The target is 5678_t:CDS:1, a protein from Glomeromycetes, and the binder is a nanobody. Both are numbered sequentially along the chains shown, not by an antibody scheme.

Target sequence: MPLDPEEEKIFHVGEKTKYQFSQVITRYLVKNNLSEAEIANRLGLDKNATAKLLRGYVENFSLDSLIAYVDKLHLPLQQAQSTNADVR
Starting nanobody, the first template: QVQLQESGGGLVQAGGSLRLSCAASGSIADYFLMGWYRQAPGKEREFVAGIYAVGIINYADSVKGRFTISRDNAKNTVYLQMNSLKPEDTAVYYCAVGPRGGGKNLGNLSEDDAYWGQGTQVTVSS

Backbone model:
């Protein structure tokens, strides 16, 4: 079934972006000045998993798990954007 | 461990530009943050700009819009382009990387969790 342009954009972003979930989590941690231990506790992760997540080593995380982590932090799960916004 | 060498400092008139470089002697791929701090005489060291492992960039409010951090992973080097310099930017600028893991203050490096360069002087005259 062919996707319309907006559905295709959403599908492409969702398919791609375990790394982008690690970026969202890292931005939250940086803005709130949290320790690795604090973010680990909030996400229910052990120390090694947390270190991998924050450094972008996300191959062994499922997309469902990453979505759950973002939800636990009460962050918006907006994935319909065509470009990254840089923080300046 | 990792050795950091800053370069590019110097004397410049207000409104001018400088580009700082920080070359690492080894791989920095596993560090959470690589960035720049500065210390003016009689003041505490303060964060200036950082690039994080996952590509997020953060700037101190006092330099936003004037300074740009960038990274060349192939050369293990980070850069700080400083434009529209002001006398209050006068300081010793230090490059820092860390933590490799288990960091205590991930929004700002602690001195115990980081490797530091020796610093490069930036002086902005009126």
């Amino acid at each position: 079934m062919p996707l319309d342009p907006e559905e295709e954009k959403i599908f492409h972003v969702g398919e791609k972006t375990k790394y982008q979930f690690s970026q969202v989590i890292t931005r939250y941690l940086v803005k709130n000045n949290l320790s690795e231990a604090e973010i680990a506790n909030r996400l229910g992760l052990d120390k090694n998993a947390t270190a991998k997540l924050l450094r972008g080593y996300v191959e062994n995380f499922s997309l469902d798990s990453l979505i759950a982590y973002v939800d636990k932090l009460h962050l918006p799960l907006q994935q319909a954007q065509s470009t990254n916004a840089d923080v300046r | 461990q990792v050795q950091l060498q800053e370069s590019g400092g110097g004397l410049v008139q207000a409104g001018g530009s400088l580009r700082l470089s920080c070359a690492a002697s080894g791989s920095i791929a596993d560090y959470f943050l690589m960035g720049w701090y500065r210390q003016a005489p009689g003041k505490e060291r303060e964060f200036v700009a950082g690039i994080y492992a996952v590509g997020i960039i953060n700037y101190a409010d006092s330099v936003k819009g004037r300074f740009t951090i960038s990274r060349d992973n192939a050369k293990n080097t980070v850069y700080l382009q400083m434009n529209s310099l002001k006398p209050e930017d006068t300081a010793v600028y230090y490059c820092a990387v860390g933590p490799r893991g288990g960091g205590k203050n991930l929004g700002n490096l602690s001195e115990d969790d980081a490797y530091w360069g020796q610093g490069t002087q930036v002086t902005v005259s009126s």

Every structure and every binding outcome below came from a structure prediction model; none was measured in a lab.

## Mutant 1: Tyr52Arg + Gly102Ser

Tyr52Arg in CDR2 was combined with Gly102Ser in CDR3, and computed binding went down sharply. The template stayed as it was. Tyr52 had packed against the target's Val30, while Gly102 had only grazed target Glu36 and Lys47. The model gave the mutant no reliable placement, so its new contacts can't be read. One plausible factor is that a charged arginine is a poor replacement for an aromatic ring beside a valine.

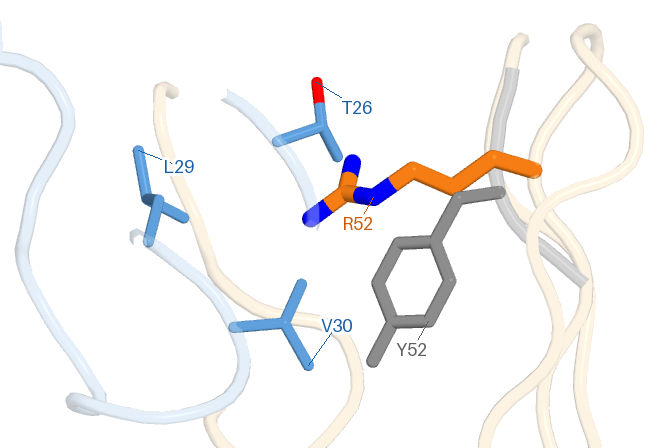
Close-up of Tyr52Arg, laid onto the earlier pose, with the old side chain in gray, the new one in orange and target residues Thr26, Leu29 and Val30 in blue. Here and below, any dashes link polar atoms that lie close in one sampled model; the description keeps to bonds found in a majority of the models.

## Mutant 2: Val54Asn + Gly55Asp

These neighboring CDR2 mutations were predicted to be helpful, and the pair became part of the template. Val54 had packed on a patch of the target around Tyr19, Gln23 and Thr26, with its backbone hydrogen-bonded to Tyr19 and Gln23. Asn54 kept those backbone bonds, and its side chain added hydrogen bonds to target Thr26 and to the backbone of target Ser22 and Leu54. Asp55 gained one to target Tyr19. The pose also shifted, and binder Asp30 lost a backbone bond to target Arg55. The likely benefit is polar side chains meeting polar partners that valine and glycine side chains couldn't satisfy.

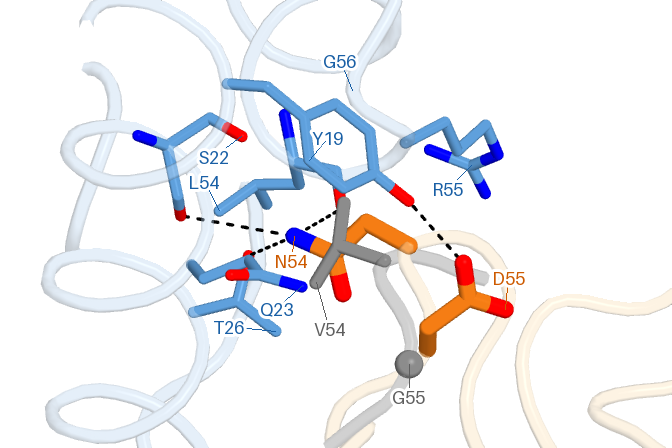
Close-up of Val54Asn and Gly55Asp with target residues Tyr19, Ser22, Gln23, Thr26, Leu54, Arg55 and Gly56.

## Mutant 3: Ile56Val + Lys104Ser

Ile56Val trimmed a CDR2 side chain and Lys104Ser removed a charge from CDR3. Predicted binding improved, so both were kept. Val56 packed on the same target residues as isoleucine had: Gln23, Thr26 and Arg27. Position 104 made only marginal contact either way. Nearby, Tyr52 gained packing on target Thr26, and Asn54 gained a hydrogen bond to Ser22 but lost its packing on Thr26. These modest changes don't clearly explain the gain, or show which mutation mattered more.

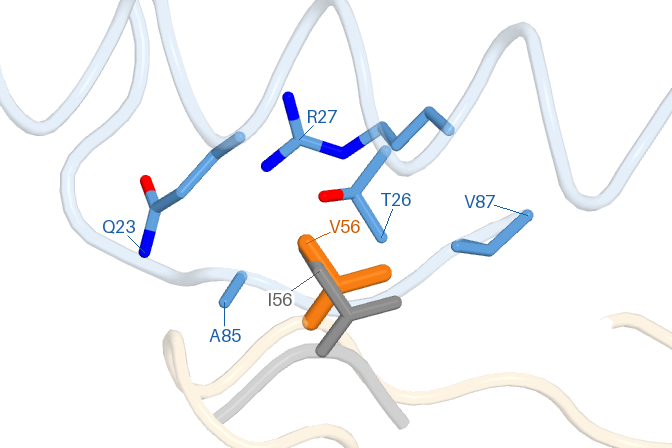
Close-up of Ile56Val with target residues Gln23, Thr26, Arg27, Ala85 and Val87.

## Mutant 4: Asn54Val + Leu106Phe

Asn54Val put the original valine back in CDR2, alongside Leu106Phe in CDR3. The result was a large predicted loss, and the template was unchanged. Val54 kept the backbone bonds to target Tyr19 and Gln23 and packed well, but the side-chain hydrogen bonds to target Ser22, Thr26 and Leu54 disappeared. Phe106 actually touched more of the target than leucine had, adding Ser35 and Leu54. The lost polar contacts are the likelier cause, since valine's side chain can't form hydrogen bonds, though the pairing leaves some doubt.

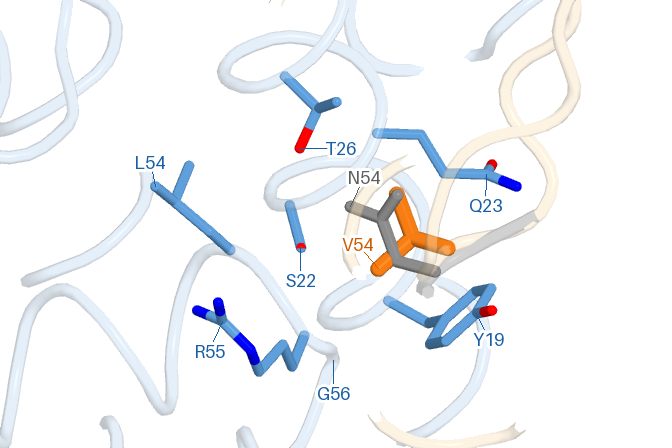
Close-up of Asn54Val with target residues Tyr19, Ser22, Gln23, Thr26, Leu54, Arg55 and Gly56.

## Mutant 5: Leu106Tyr + Gly107Arg

With these two CDR3 mutations, computed binding went up, and both joined the template. Leu106 had packed on target Leu29 and Glu36; Tyr106 packed on Val30 and Asn33 instead. Arg107 also packed on Asn33, where glycine had made only slight contact. Elsewhere, Gly102 formed backbone-to-backbone hydrogen bonds with target Glu36 and Ala37, and Phe32 packed on Glu36. Larger side chains probably let CDR3 cover more of the area around Asn33, but the two contributions can't be separated.

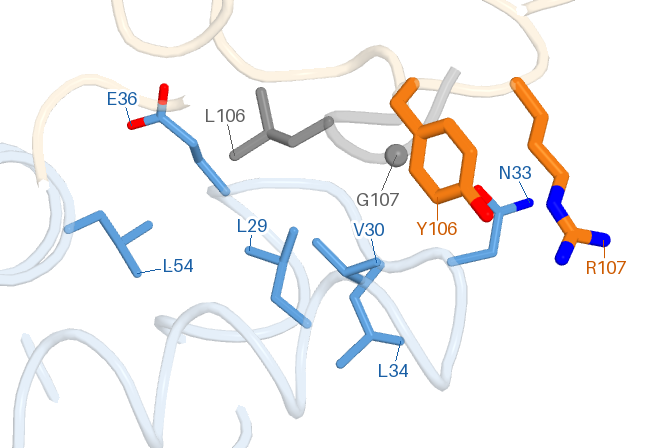
Close-up of Leu106Tyr and Gly107Arg with target residues Leu29, Val30, Asn33, Leu34, Glu36 and Leu54.

## Mutant 6: Asn54Ser + Asn105Leu

Asn54Ser in CDR2 and Asn105Leu in CDR3 made the mutant far inferior to the template by prediction, so neither was kept. In the template, Asn54 held its network of hydrogen bonds, and Asn105 both hydrogen-bonded to and packed on target Asn33. No trustworthy pose came back for the mutant. Serine is polar but shorter than asparagine, and leucine can't replace a side-chain hydrogen bond; either could have contributed.

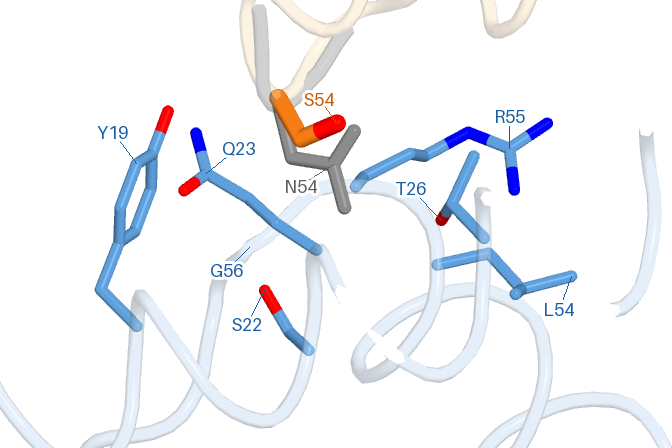
Close-up of Asn54Ser, laid onto the earlier pose, with target residues Tyr19, Ser22, Gln23, Thr26, Leu54, Arg55 and Gly56.

## Mutant 7: Asp30Lys + Arg107Gln

Asp30Lys reversed a charge in CDR1, and Arg107Gln removed one in CDR3. Predicted binding was reduced, and the template stood. Asp30 had hydrogen-bonded to target Tyr57 and, through its backbone, to target Arg55. Lys30 kept only a glancing contact with Arg55, and Gln107 mostly lost touch with target Asn33. Placing a positive lysine near a positive arginine is a reasonable suspect.

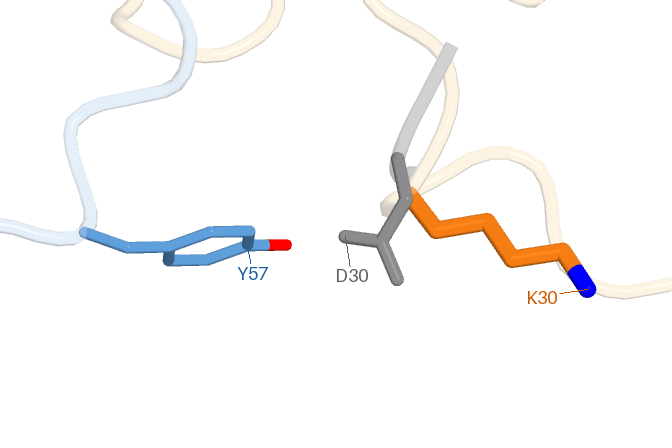
Close-up of Asp30Lys with target residue Tyr57.

## Mutant 8: Asp55Leu + Arg107Tyr

The pairing of Asp55Leu in CDR2 with Arg107Tyr in CDR3 was predicted to be very harmful, and it was dropped. Asp55's hydrogen bond to target Tyr19 vanished, leaving Leu55 with faint contacts. Tyr107 still packed on target Asn33, but the backbone bonds from Gly102 to target Glu36 and Ala37 were gone. Leucine's inability to hydrogen-bond to Tyr19 probably accounts for part of the drop.

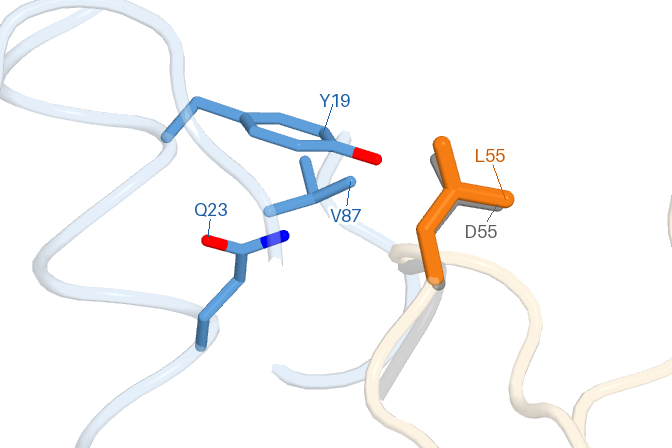
Close-up of Asp55Leu with target residues Tyr19, Gln23 and Val87.

## Mutant 9: Ala53Lys + Asn105Asp

Ala53Lys in CDR2 plus Asn105Asp in CDR3 sent computed binding down steeply; the template was retained. Lys53 packed on target Arg55, as alanine had, and also on Tyr57. Asp105, however, lost asparagine's steady contact with target Asn33, and Gly102's backbone bonds disappeared too. Extra contact at position 53 didn't compensate, perhaps because lysine and Arg55 carry the same charge.

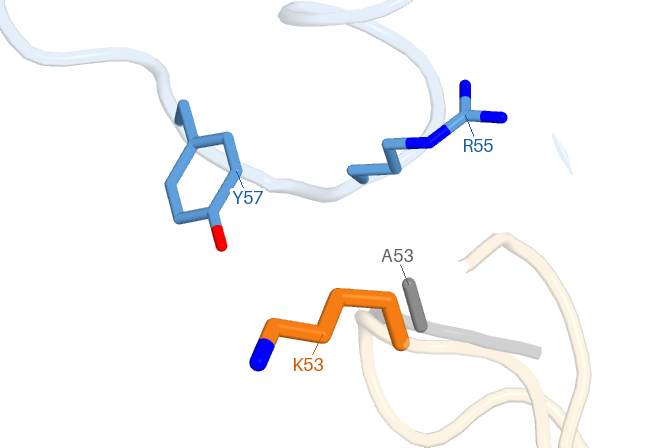
Close-up of Ala53Lys with target residues Arg55 and Tyr57.

## Mutant 10: Val56Ile + Ser104Lys

This mutant returned positions 56 and 104 to their starting residues, and it was much inferior in predicted binding. Valine and serine therefore stayed. Ile56 packed on the same three target residues as Val56, and Lys104 only grazed Glu36. Among the wider changes, Asp30 lost its backbone bond to target Arg55 and Asn54 its bond to Ser22. The outcome agrees with mutant 3, but the direct contacts don't explain its size.

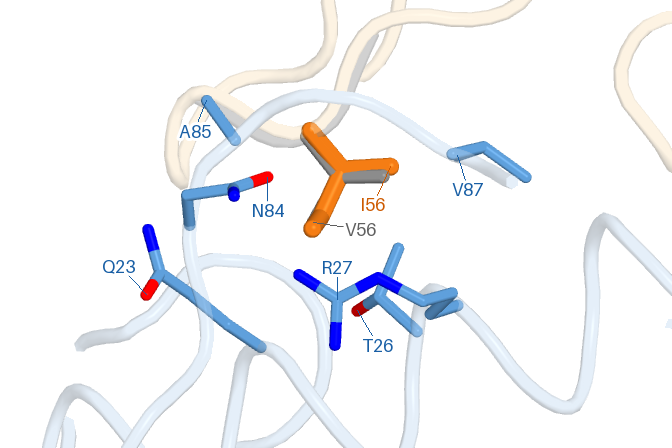
Close-up of Val56Ile with target residues Gln23, Thr26, Arg27, Asn84, Ala85 and Val87.

## Mutant 11: Gly102Pro + Arg107Gly

Two CDR3 mutations, Gly102Pro and Arg107Gly, brought a large predicted loss, and the template carried on unaltered. Gly102's backbone bonds to target Glu36 and Ala37 were replaced by proline packing on target Lys47. Gly107 barely reached Asn33, where arginine had packed. Proline's rigid ring may not suit a stretch of backbone that pairs directly with the target.

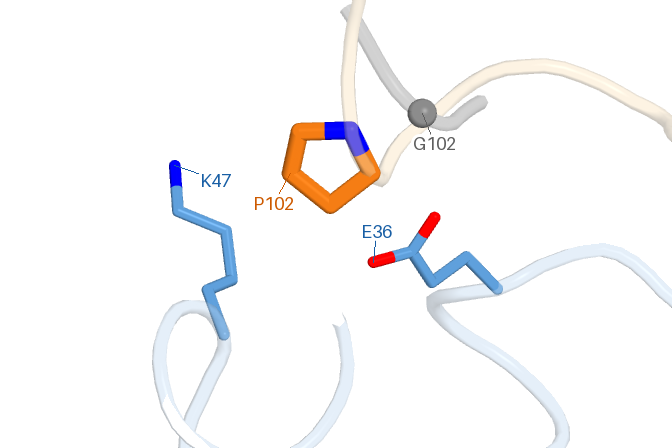
Close-up of Gly102Pro with target residues Glu36 and Lys47.

## Mutant 12: Asn54Ile + Asp55Gln

Asn54Ile and Asp55Gln, side by side in CDR2, were predicted to be strongly harmful and were not kept. They replaced the residue bonded to target Ser22, Thr26 and Leu54 and the one bonded to Tyr19. The model could not settle on a dependable pose. Isoleucine can't supply asparagine's side-chain hydrogen bonds, which fits the drop, while glutamine's separate effect is unknown.

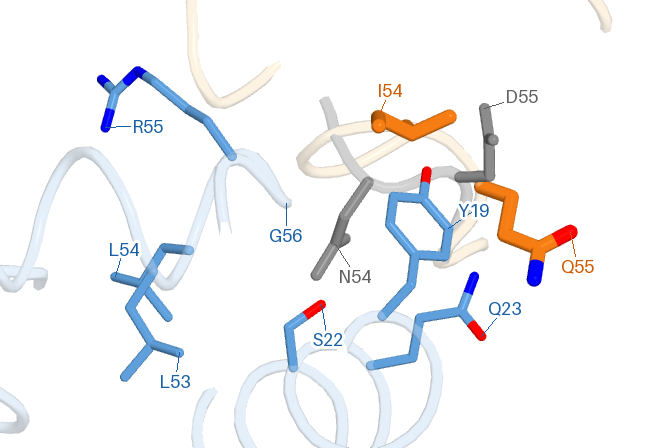
Close-up of Asn54Ile and Asp55Gln, laid onto the earlier pose, with target residues Tyr19, Ser22, Gln23, Leu53, Leu54, Arg55 and Gly56.

## Mutant 13: Asp30Tyr + Ala53Gln

Asp30Tyr in CDR1 and Ala53Gln in CDR2 gave a far lower predicted binding, leaving the template in place. Tyr30 packed on target Leu29, Glu36 and Leu54 rather than bonding to Arg55 and Tyr57. Gln53 had only weak contacts, the pose shifted, and Phe32 lost its packing on Leu29 and Glu36. The added bulk may have displaced the loops.

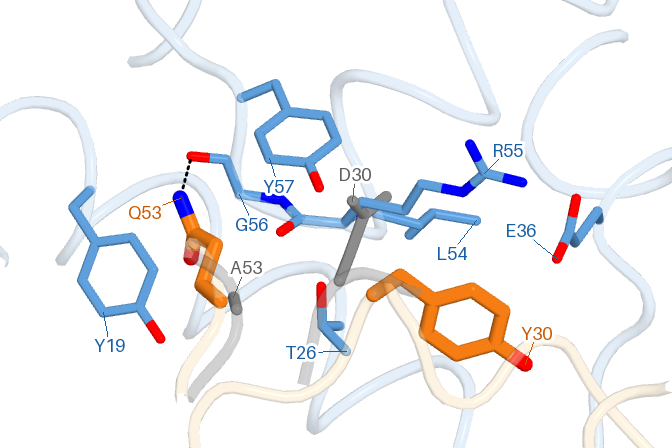
Close-up of Asp30Tyr and Ala53Gln, with the old binder laid onto the new pose and target residues Tyr19, Thr26, Glu36, Leu54, Arg55, Gly56 and Tyr57.

## Mutant 14: Phe32Trp + Val56Trp

Tryptophan went in at both Phe32 in CDR1 and Val56 in CDR2, and computed binding fell heavily. The template kept its smaller side chains. Trp56 touched more of the target, adding Val30 and Lys31, but the pose moved. Trp32 gave up Leu29 and Glu36 for Thr26 and Arg55, and Gly102's backbone bonds were lost. The larger rings were probably too big for the template's arrangement.

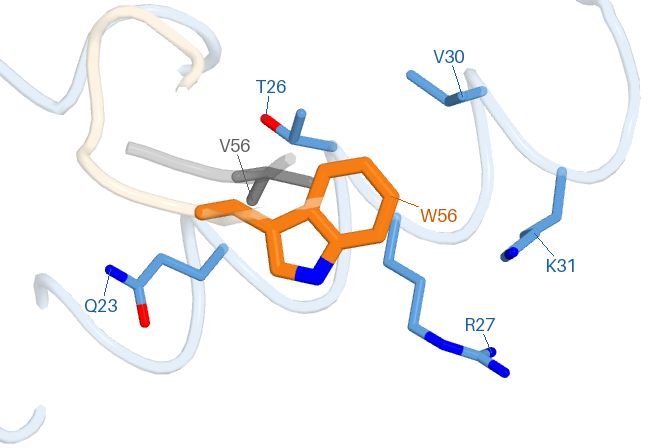
Close-up of Val56Trp with target residues Gln23, Thr26, Arg27, Val30 and Lys31.

## Mutant 15: Asn58Phe + Gly102Tyr

Asn58Phe in CDR2 and Gly102Tyr in CDR3 added two aromatic rings, and the mutant was inferior to the template in predicted binding. Neither was adopted. Phe58 packed on target Val30 and Lys31, while Tyr102 kept the backbone bonds to Glu36 and Ala37 and gained packing there and on Lys47. Phe32 lost Glu36, and Tyr106 lost Val30. On balance, the contacts don't explain the loss.

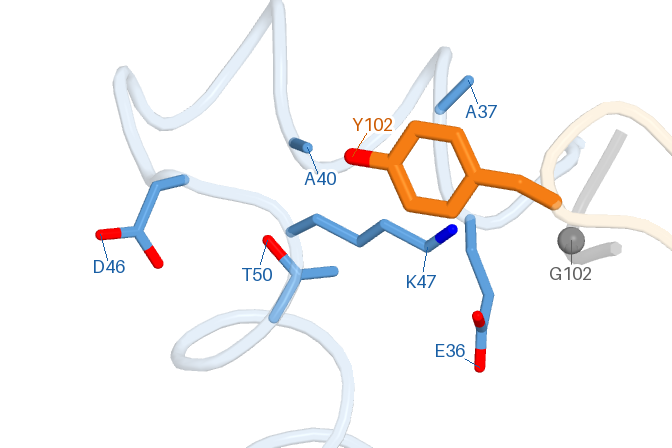
Close-up of Gly102Tyr with target residues Glu36, Ala37, Ala40, Asp46, Lys47 and Thr50.

## Mutant 16: Asp30Pro + Ser104Asp

Asp30Pro in CDR1 with Ser104Asp in CDR3 was predicted to be severely harmful, and the template held. Asp30 had bonded to target Arg55 and Tyr57, while Ser104 had barely met Ser35. No dependable pose emerged. Proline can't reproduce aspartate's charge or side-chain hydrogen bond, a likely part of the problem.

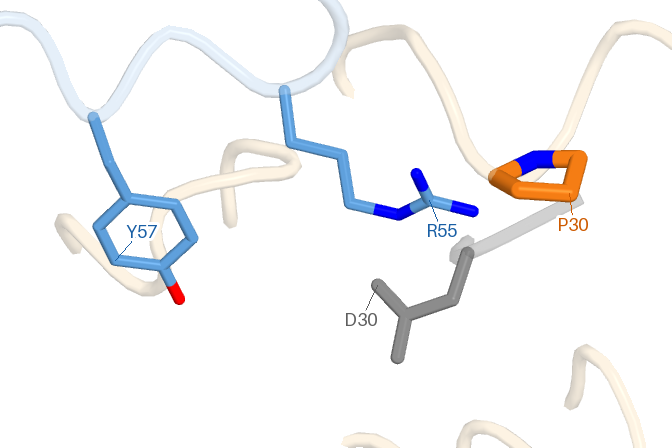
Close-up of Asp30Pro with target residues Arg55 and Tyr57.

## Where the template ended up

The best design overall was the template from mutant 5, carrying Val54Asn, Gly55Asp, Ile56Val, Lys104Ser, Leu106Tyr and Gly107Arg. Its predicted binding was far better than the starting nanobody's, with a confidently modelled interface.

Final nanobody: QVQLQESGGGLVQAGGSLRLSCAASGSIADYFLMGWYRQAPGKEREFVAGIYANDVINYADSVKGRFTISRDNAKNTVYLQMNSLKPEDTAVYYCAVGPRGGGSNYRNLSEDDAYWGQGTQVTVSS

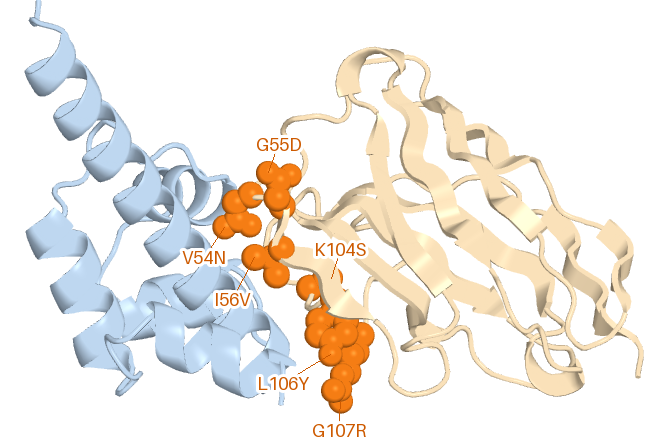
The whole final complex, with the target in pale blue, the binder in pale orange and the side chains that differ from the start as orange spheres.

## What this target wants from a binder

The predictions favor a polar CDR2 tip. Position 54 is the clearest case: asparagine reaches target Ser22, Thr26 and Leu54, and valine, serine and isoleucine all did worse, though always with a partner mutation. Asp55 suits target Tyr19. Next to them, position 56 favors compact valine over isoleucine or tryptophan, and Ala53 is best left small beside target Arg55.

In CDR1, keep Asp30 near target Arg55 and Tyr57; lysine, tyrosine and proline all came with losses. Phe32 covers Leu29, Glu36 and Leu54, and the one larger ring tried there did not help. Tyr52 and Asn58 both pack on Val30, and their single replacements, arginine and phenylalanine, came with losses too.

In CDR3, Gly102 is worth keeping for its backbone bonds to Glu36 and Ala37. Asn105, Tyr106 and Arg107 gather around target Asn33, with Asn105 supplying a hydrogen bond. Ser104 makes little contact, yet lysine and aspartate there both accompanied large losses.

Avoid extra positive charge near Arg55, greasy side chains where 54 and 55 make hydrogen bonds, and bulk added only for contact. Because every mutant carried two mutations, the evidence for any single position remains shared.